The starting design was a nanobody modelled against an aminoglycoside-2''-adenylyltransferase from Bacilli.

Target sequence: MKMDNKNFATLNEQSKSQLLVLSEIKEIFTTLQEPFWMRGGWAIDFLLGRITRRHNDIDLVAWAYRRKEIERALVEAGYELKPVSELQTDFCKNGIDVQFCFLNRNDDGQIIGNGIPDWIWREDALPTQLFELYGLSVCVMSPHQLLEEKEVYEQIGRTPRVKDVESKKLLRKIIDDLVK

Starting nanobody: EVQLVESGGGVVQPGGSLRLSCAASGFRIDKAIMYWYRQAAGIERELIASIDFLGETYYVDSVKGRFTISRDNSENTMYLQMNSLRAEDTGLYYCAKVKINLNVVGTVDDRLHPVWGQGTLVTVSS

Co-folded model of the target and the binder:
């Protein structure tokens, strides 16, 4: 068993603060009886069970039909809300940035970005399996969805960053390990 | 019905400028992923610029700093401002709306589904 208390104490202050904010968000969603999923760099760390690098923000996914209740609950918990679009709302608390991407289903039952009908997600994008890091358990977007988003974003114009190259490498390894 | 109509092409001298337009109907341009492609004679279409639903832009190295993609959401129109034009920029310019479907089994190319306009011709000659 990993020694979570000792390992947590040695983390840099930004990672500690981000994990504490994530823990608070999990408590809020438990009260709302709503799921959320990890996306972005933290998602990879939860899939691996270790922190691979420092992250600038916390990237999360939730269902759009509860968006107003989620936003209200976070504001009541002291988050500053910064609306971005139909797809996304940003929040900040104590200098920790949190991004929520909101999803919907189209008339065919496919997962889409809210307000973005041309962005159709994998049907297996949102698994219910929990992953644990430092005693915190959360759902994570499927590694296939995470990898394919990065690959498609490069095709639509996003220049690969150094961290994206490493993220794709880690995700491919995770996926390979699932196949055995 | 999705339609894309390009305009603004023409003949221009090297070093000159042109502004291309892509008028869209049947969808909202600010909720789509929009591309500009060009096709020179005897060459496959090449992506030159894109703008996504968040307003983030991309340019290939050969046009970076010379071309600017933009959109006017009230007119549902995308633009390509082309400055410092060179002979190598001659070609047929297309705009496209791109659907991303990650439920399709296959390669990354199989997951991108463009809808094309008719194109507008740009000729850069002395």

Residues are numbered sequentially along each chain, not by an antibody scheme. The binder's CDR3 loop paired backbone to backbone with target Asp118 and Ile120, while CDR1 and CDR2 reached target Glu86, Trp119 and a helix ending at Ile156. All structures and changes in binding were computed, not measured.

## Leu102Ile/Asp109Gln

In CDR3, Leu102 made a backbone hydrogen bond with target Ile120 and lay against Trp121 and Glu148, while binder Asp109 grazed target Gln155. When both were mutated, predicted binding fell sharply. No reliable pose emerged, so contacts could not show which mutation was responsible.

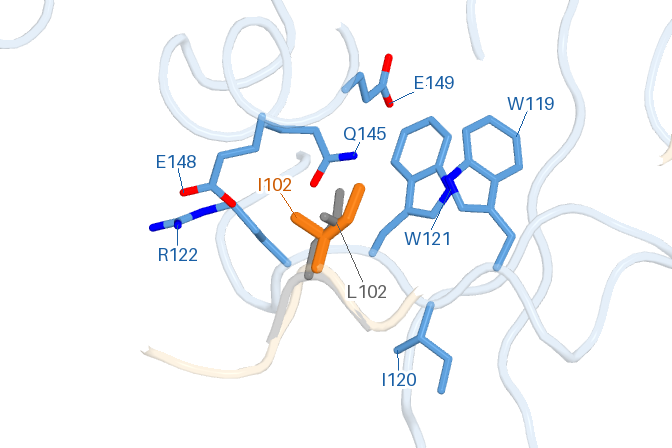
Leu102Ile is shown near target Ile120, Trp121 and Glu148, with the old side chain gray, the new one orange and the target blue. In every panel, a dashed line is a polar contact in that particular model; the description keeps to bonds found in a majority of the models.

## Ser50Arg/Ile100Val

Ser50 in CDR2 brushed target Ile156. Ile100 in CDR3 bonded to the backbone of target Asp118 and Ile120 and rested on Trp119 and Val152. Following these mutations, the nanobody was predicted to bind about as strongly as before. Val100 kept those contacts, suggesting that a smaller branched side chain sufficed, and Arg50 hydrogen-bonded to the backbone of target Ile156.

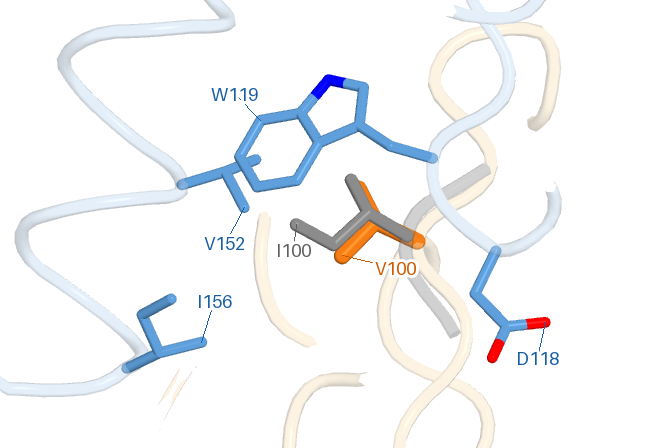
Ile100Val is shown with target Asp118, Trp119 and Val152.

## Asn103Leu/Val108Asn

In CDR3, Asn103 hydrogen-bonded to the backbone of target Trp121 and Glu123, and Val108 touched target Glu151, Val152 and Gln155. Between the running best and this mutant, neither was clearly the better predicted binder. Asn108 made no lasting contact, but Leu103 met target Gln110, Ile120 and Glu123, and binder Arg111 bonded to target Gln155. Gains and losses may have cancelled.

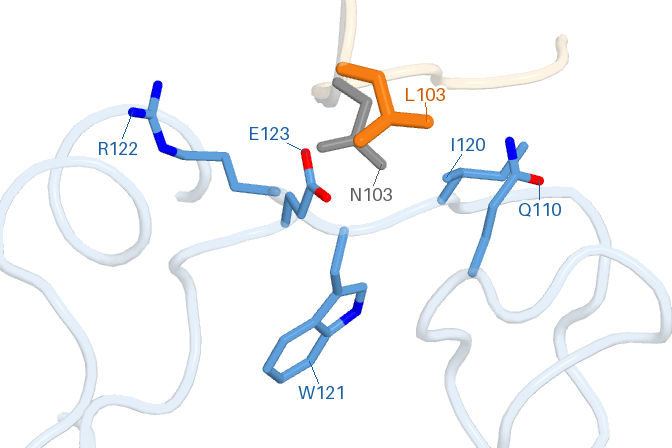
Asn103Leu is shown with target Gln110, Trp121 and Glu123.

## Tyr35Met/Tyr58Asn

Tyr35 in CDR1 leaned on target Ile156, and Tyr58 in CDR2 on target Gly157. When both were replaced, predicted binding rose greatly, and the mutant became the running best. Met35 still touched target Ile156, and Asn58 added target Arg158. Binder Ile33, Leu47 and Glu56 gained contacts with target Trp119, Ile156 and Arg158, respectively, although binder Asn103 and Val108 lost some. Flexible methionine may have let the helix end settle better than a rigid ring did, but the mutations were not separated.

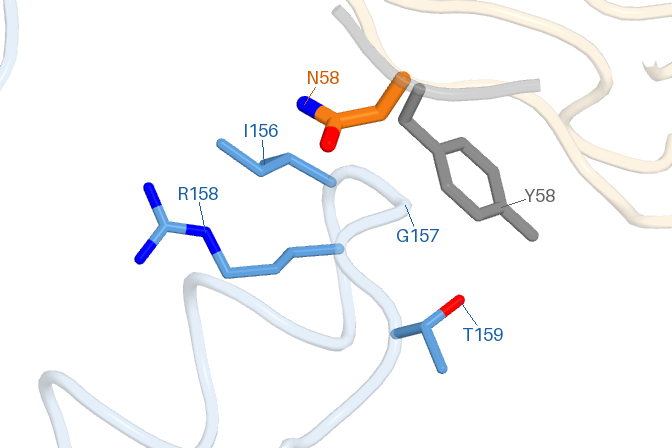
Tyr58Asn is shown with target Gly157 and Arg158.

## Lys31Arg/Asn58Tyr

Lys31 in CDR1 formed a salt bridge with target Glu86, and Asn58 touched target Gly157 and Arg158. Following these mutations, the nanobody was predicted to bind more strongly, and both were carried forward. Arg31 kept the bridge and reached target Gly115, while Tyr58 added target Ile156. Since tyrosine returned without a net loss, Met35 probably accounted for the preceding gain.

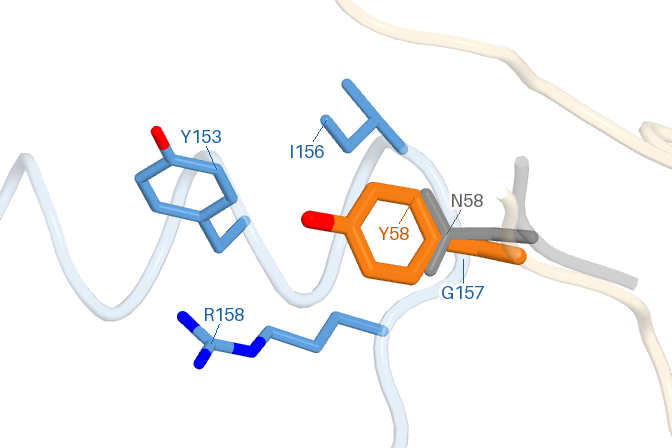
Asn58Tyr is shown with target Ile156, Gly157 and Arg158.

## Ile100Glu/Leu102Phe

Ile100 and Leu102 supplied the backbone pairing and covered target Trp119 and Trp121, respectively. Of the two designs, the running best was by far the better predicted binder. The mutant could not be placed reliably. A charge on a hydrophobic patch, a crowded ring, or both could have disrupted the pairing.

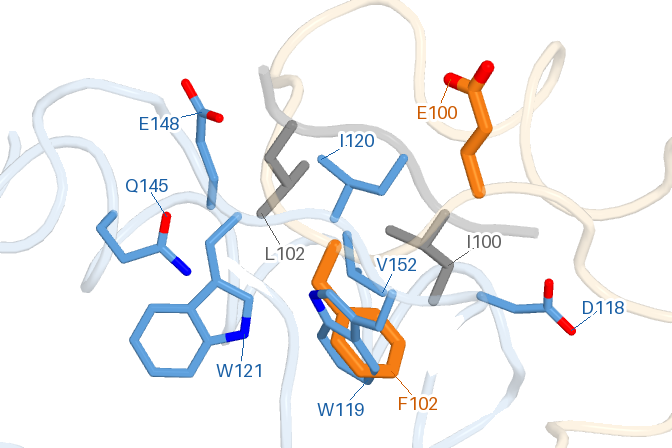
Ile100Glu/Leu102Phe is overlaid on the earlier pose beside target Trp119, Trp121 and Val152.

## Tyr58Lys/Val104Ile

Tyr58 spanned target Ile156 to Arg158, whereas Val104 in CDR3 had no regular partner. With these mutations applied, predicted binding dropped steeply. Ile104 also stayed free, but Lys58 lay close to target Arg158, so repulsion between positive charges was the likely cause.

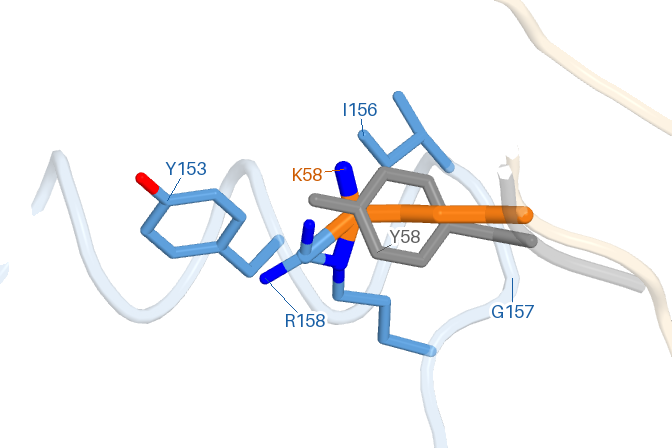
Tyr58Lys is shown with target Ile156 and Arg158.

## Ile100Val/Leu102Ile

Ile100 rested on target Trp119 and Val152, and Leu102 on target Trp121, Arg122 and Glu148. After both mutations, modelled binding was about as strong as before. The backbone bonds survived, and among these contacts only that with target Trp121 was lost. This tolerance of Ile102 pointed to Asp109Gln as the first mutant's problem, although the surrounding sequence differed.

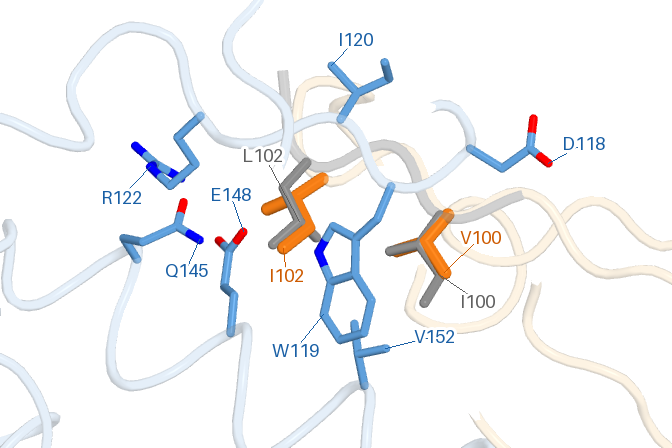
Ile100Val/Leu102Ile is shown with target Trp119, Ile120 and Glu148.

## Ile33Thr/Ser50Tyr

Ile33 in CDR1 touched target Trp119 and Ile156, and Ser50 by now hydrogen-bonded to the latter's backbone. Between this mutant and the running best, the prediction heavily favored the running best. The pose shifted, Thr33 lost steady contact, and Tyr50 touched target Ile156 without the hydrogen bond. Lost hydrophobic surface and added bulk may both have contributed.

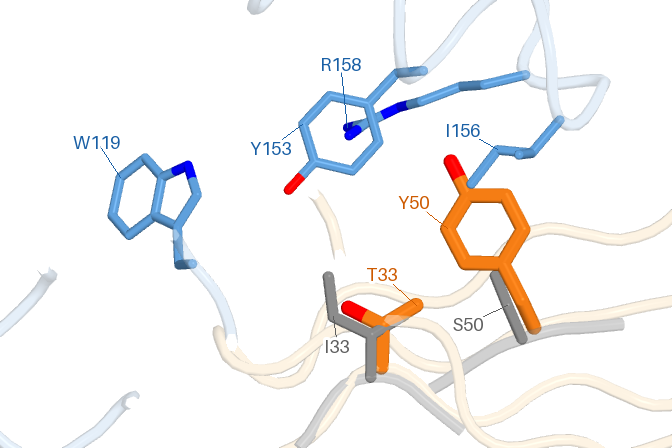
Ile33Thr/Ser50Tyr is shown with target Trp119 and Ile156.

## Ser50Asp/Tyr58Val

Ser50 and Tyr58 both held target Ile156, by hydrogen bonding and packing, respectively. When they were mutated, predicted binding fell markedly. Binder Asp50 and Asp52 formed salt bridges with target Arg158, but both holds on target Ile156 disappeared. The new charge pairs apparently could not replace a close fit at the helix end.

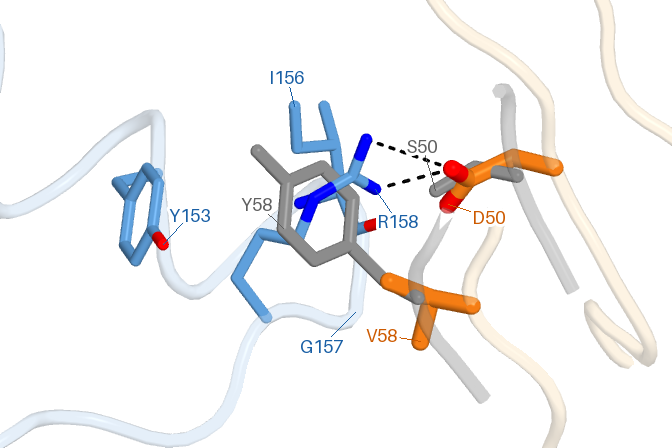
Ser50Asp/Tyr58Val is shown with target Ile156 and Arg158.

## Arg31Thr/Ile100Leu

Arg31 paired with target Glu86, and Ile100 sat on target Trp119 and Val152. Following these mutations, the nanobody was predicted to bind more weakly. Leu100 retained isoleucine's contacts, but short, neutral Thr31 lost the salt bridge. That loss was a plausible cause, as was reduced packing by binder Ile33 and Leu102.

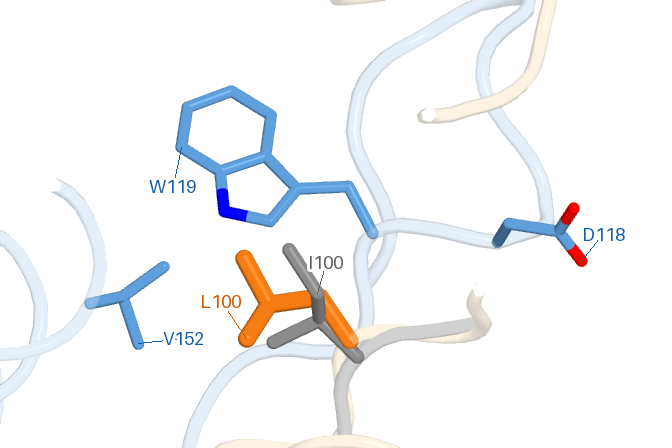
Ile100Leu is shown with target Asp118, Trp119 and Val152.

## Met35Asn/Ile100Asp

Met35 lay against target Ile156, and Ile100 anchored the backbone pairing. Of the two designs, the running best was much the stronger predicted binder. The mutant shifted, Asn35 only skimmed target Ile156, and Asp100 lost the backbone bonds. Polar groups probably suited neither hydrophobic site, and target Asp118 may have repelled the new carboxylate.

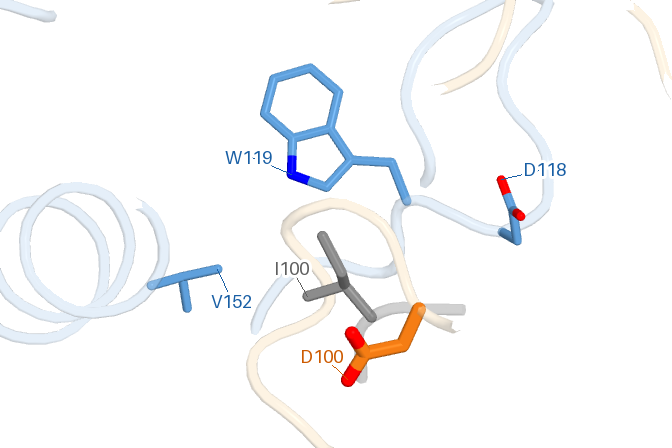
Ile100Asp is shown with target Asp118, Trp119 and Val152.

## Arg31Lys/Ser50Gly

Arg31 contacted target Glu86 and Gly115, while Ser50 bonded to target Ile156. With both replaced, predicted binding went down. Lys31 kept only the salt bridge, and Gly50, lacking a hydroxyl, made no lasting contact. Either loss could have mattered.

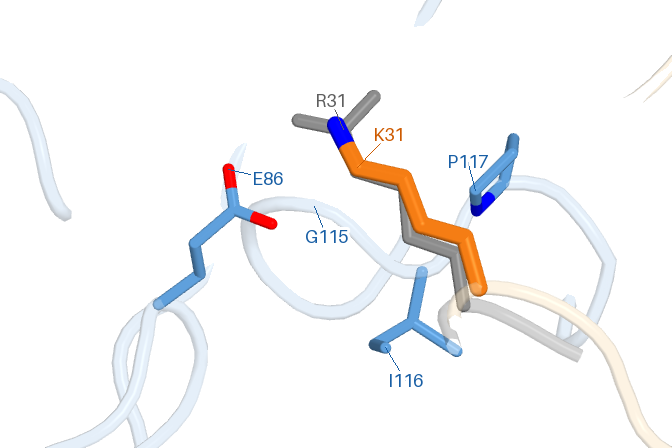
Arg31Lys is shown with target Glu86 and Gly115.

## Val98Ile/Val105Pro

In CDR3, Val98 scarcely reached target Asp118, and Val105 had no steady partner. Following these mutations, the nanobody was predicted to bind more strongly and became the running best. The contacts were unchanged and did not explain the gain. Proline's restricted backbone or isoleucine's extra bulk may have steadied the loop.

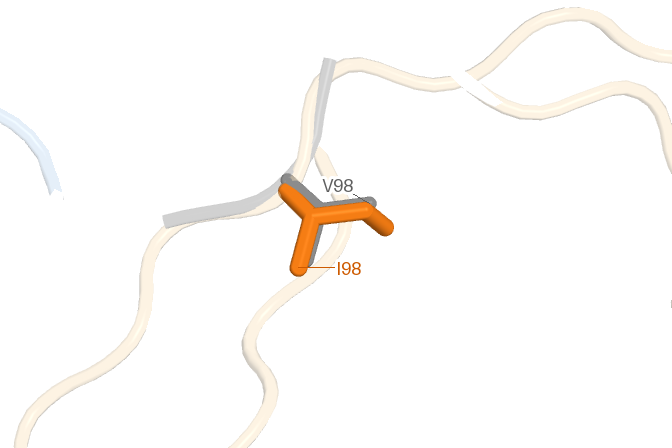
Val98Ile is shown with no target residue near enough to draw.

## Met35Tyr/Tyr58Asn

Met35 and Tyr58 both pressed on target Ile156. Between this mutant and the running best, the running best was predicted to bind far better. Tyr35 still touched target Ile156, but Asn58 only grazed target Gly157 and Thr159. Asn58 had earlier accompanied a large gain alongside Met35, which again suggested that methionine fitted this site better than tyrosine.

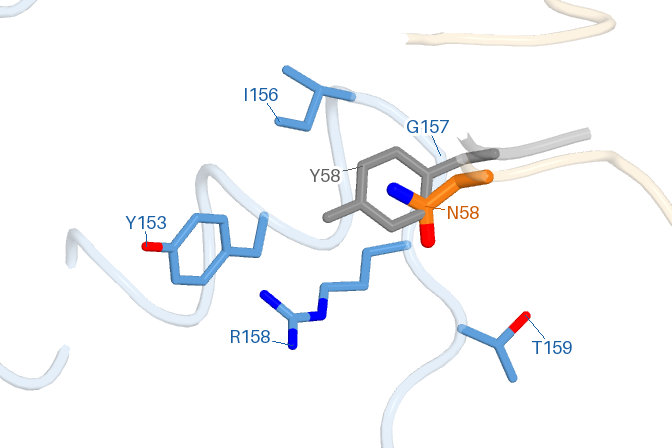
Tyr58Asn is shown with target Ile156, Gly157 and Thr159.

## Ile100Leu/Asn101Arg

Ile100 covered target Trp119 and Val152, and its neighbor Asn101 touched target Ile120. When both were mutated, predicted binding declined steeply. Leu100 kept isoleucine's contacts, but Arg101 hardly met target Ile120, and binder Asn103 lost its bond to target Glu123. The long, charged side chain may have disturbed the loop, although leucine, now present in two poorer mutants, was also suspect.

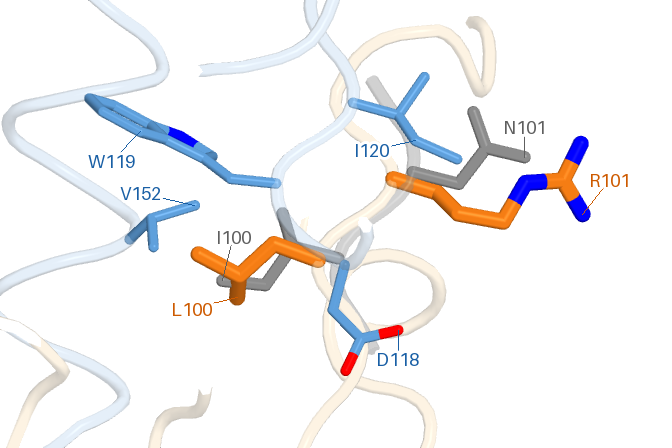
Ile100Leu/Asn101Arg is shown with target Trp119 and Ile120.

## Tyr58Ile/Ile100Tyr

Tyr58 lay along target Ile156 to Arg158, and Ile100 bridged target Trp119 and Val152. After these mutations, the nanobody was expected to bind much more weakly. Ile58 lost target Ile156, and Tyr100 kept the backbone bonds but lost target Trp119. Shape therefore seemed to matter as well as hydrophobicity.

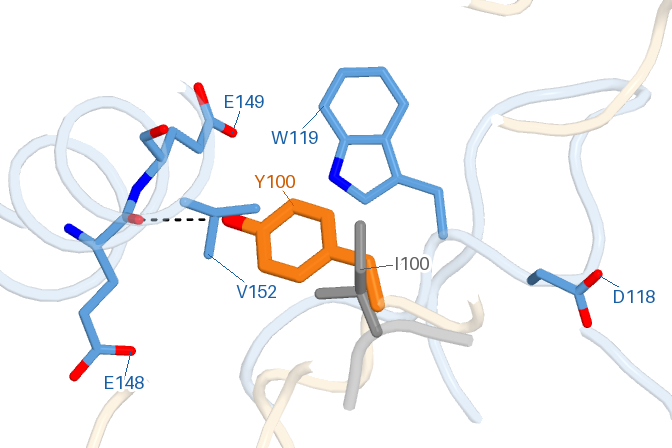
Ile100Tyr is shown with target Trp119 and Val152.

## Arg31Val/Ile98Lys

Arg31 formed the salt bridge with target Glu86, while Ile98 brushed target Asp118. Of the two designs, the running best was the better predicted binder by a wide margin. Val31 exchanged the bridge for contact with target Ile116, and Lys98 formed no bridge with target Asp118. Binder Val108 and Arg111 also lost contacts with the target helix, so an altered CDR3 may have compounded the loss.

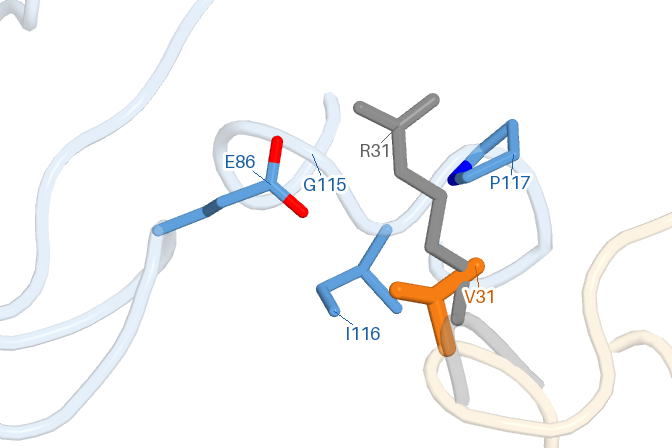
Arg31Val is shown with target Glu86 and Ile116.

## The final design and the target's preferences

The best design overall carried Lys31Arg/Tyr35Met/Val98Ile/Val105Pro. Its interface was modelled with confidence, and it was predicted to bind far better than the start.

Final nanobody: EVQLVESGGGVVQPGGSLRLSCAASGFRIDRAIMMWYRQAAGIERELIASIDFLGETYYVDSVKGRFTISRDNSENTMYLQMNSLRAEDTGLYYCAKIKINLNVPGTVDDRLHPVWGQGTLVTVSS

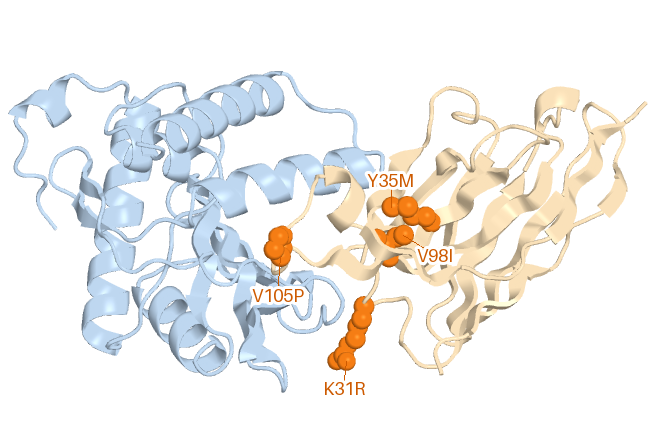
The final complex is shown with the target pale blue, the binder pale orange and side chains that differ from the start as orange spheres.

The predictions favored a CDR3 paired with the backbone of target Asp118 and Ile120, with isoleucine or valine at binder position 100 and leucine or isoleucine at 102. Around target Ile156, they favored the binder's hydrophobic Ile33, flexible Met35, small hydrogen-bonding Ser50 and aromatic Tyr58. Salt bridges flanked this core, from binder Arg31 to target Glu86, binder Lys97 to target Asp118, and binder Arg111 to target Glu148 and Glu151, although only the first position was varied. Binder Ile98 and Pro105 were favored as a pair despite making little contact.

The changes to avoid, judged from paired mutations, were acidic or aromatic residues at binder position 100, positive charge near target Arg158, small polar replacements at binder positions 33 and 35, and loss of the basic side chain facing target Glu86.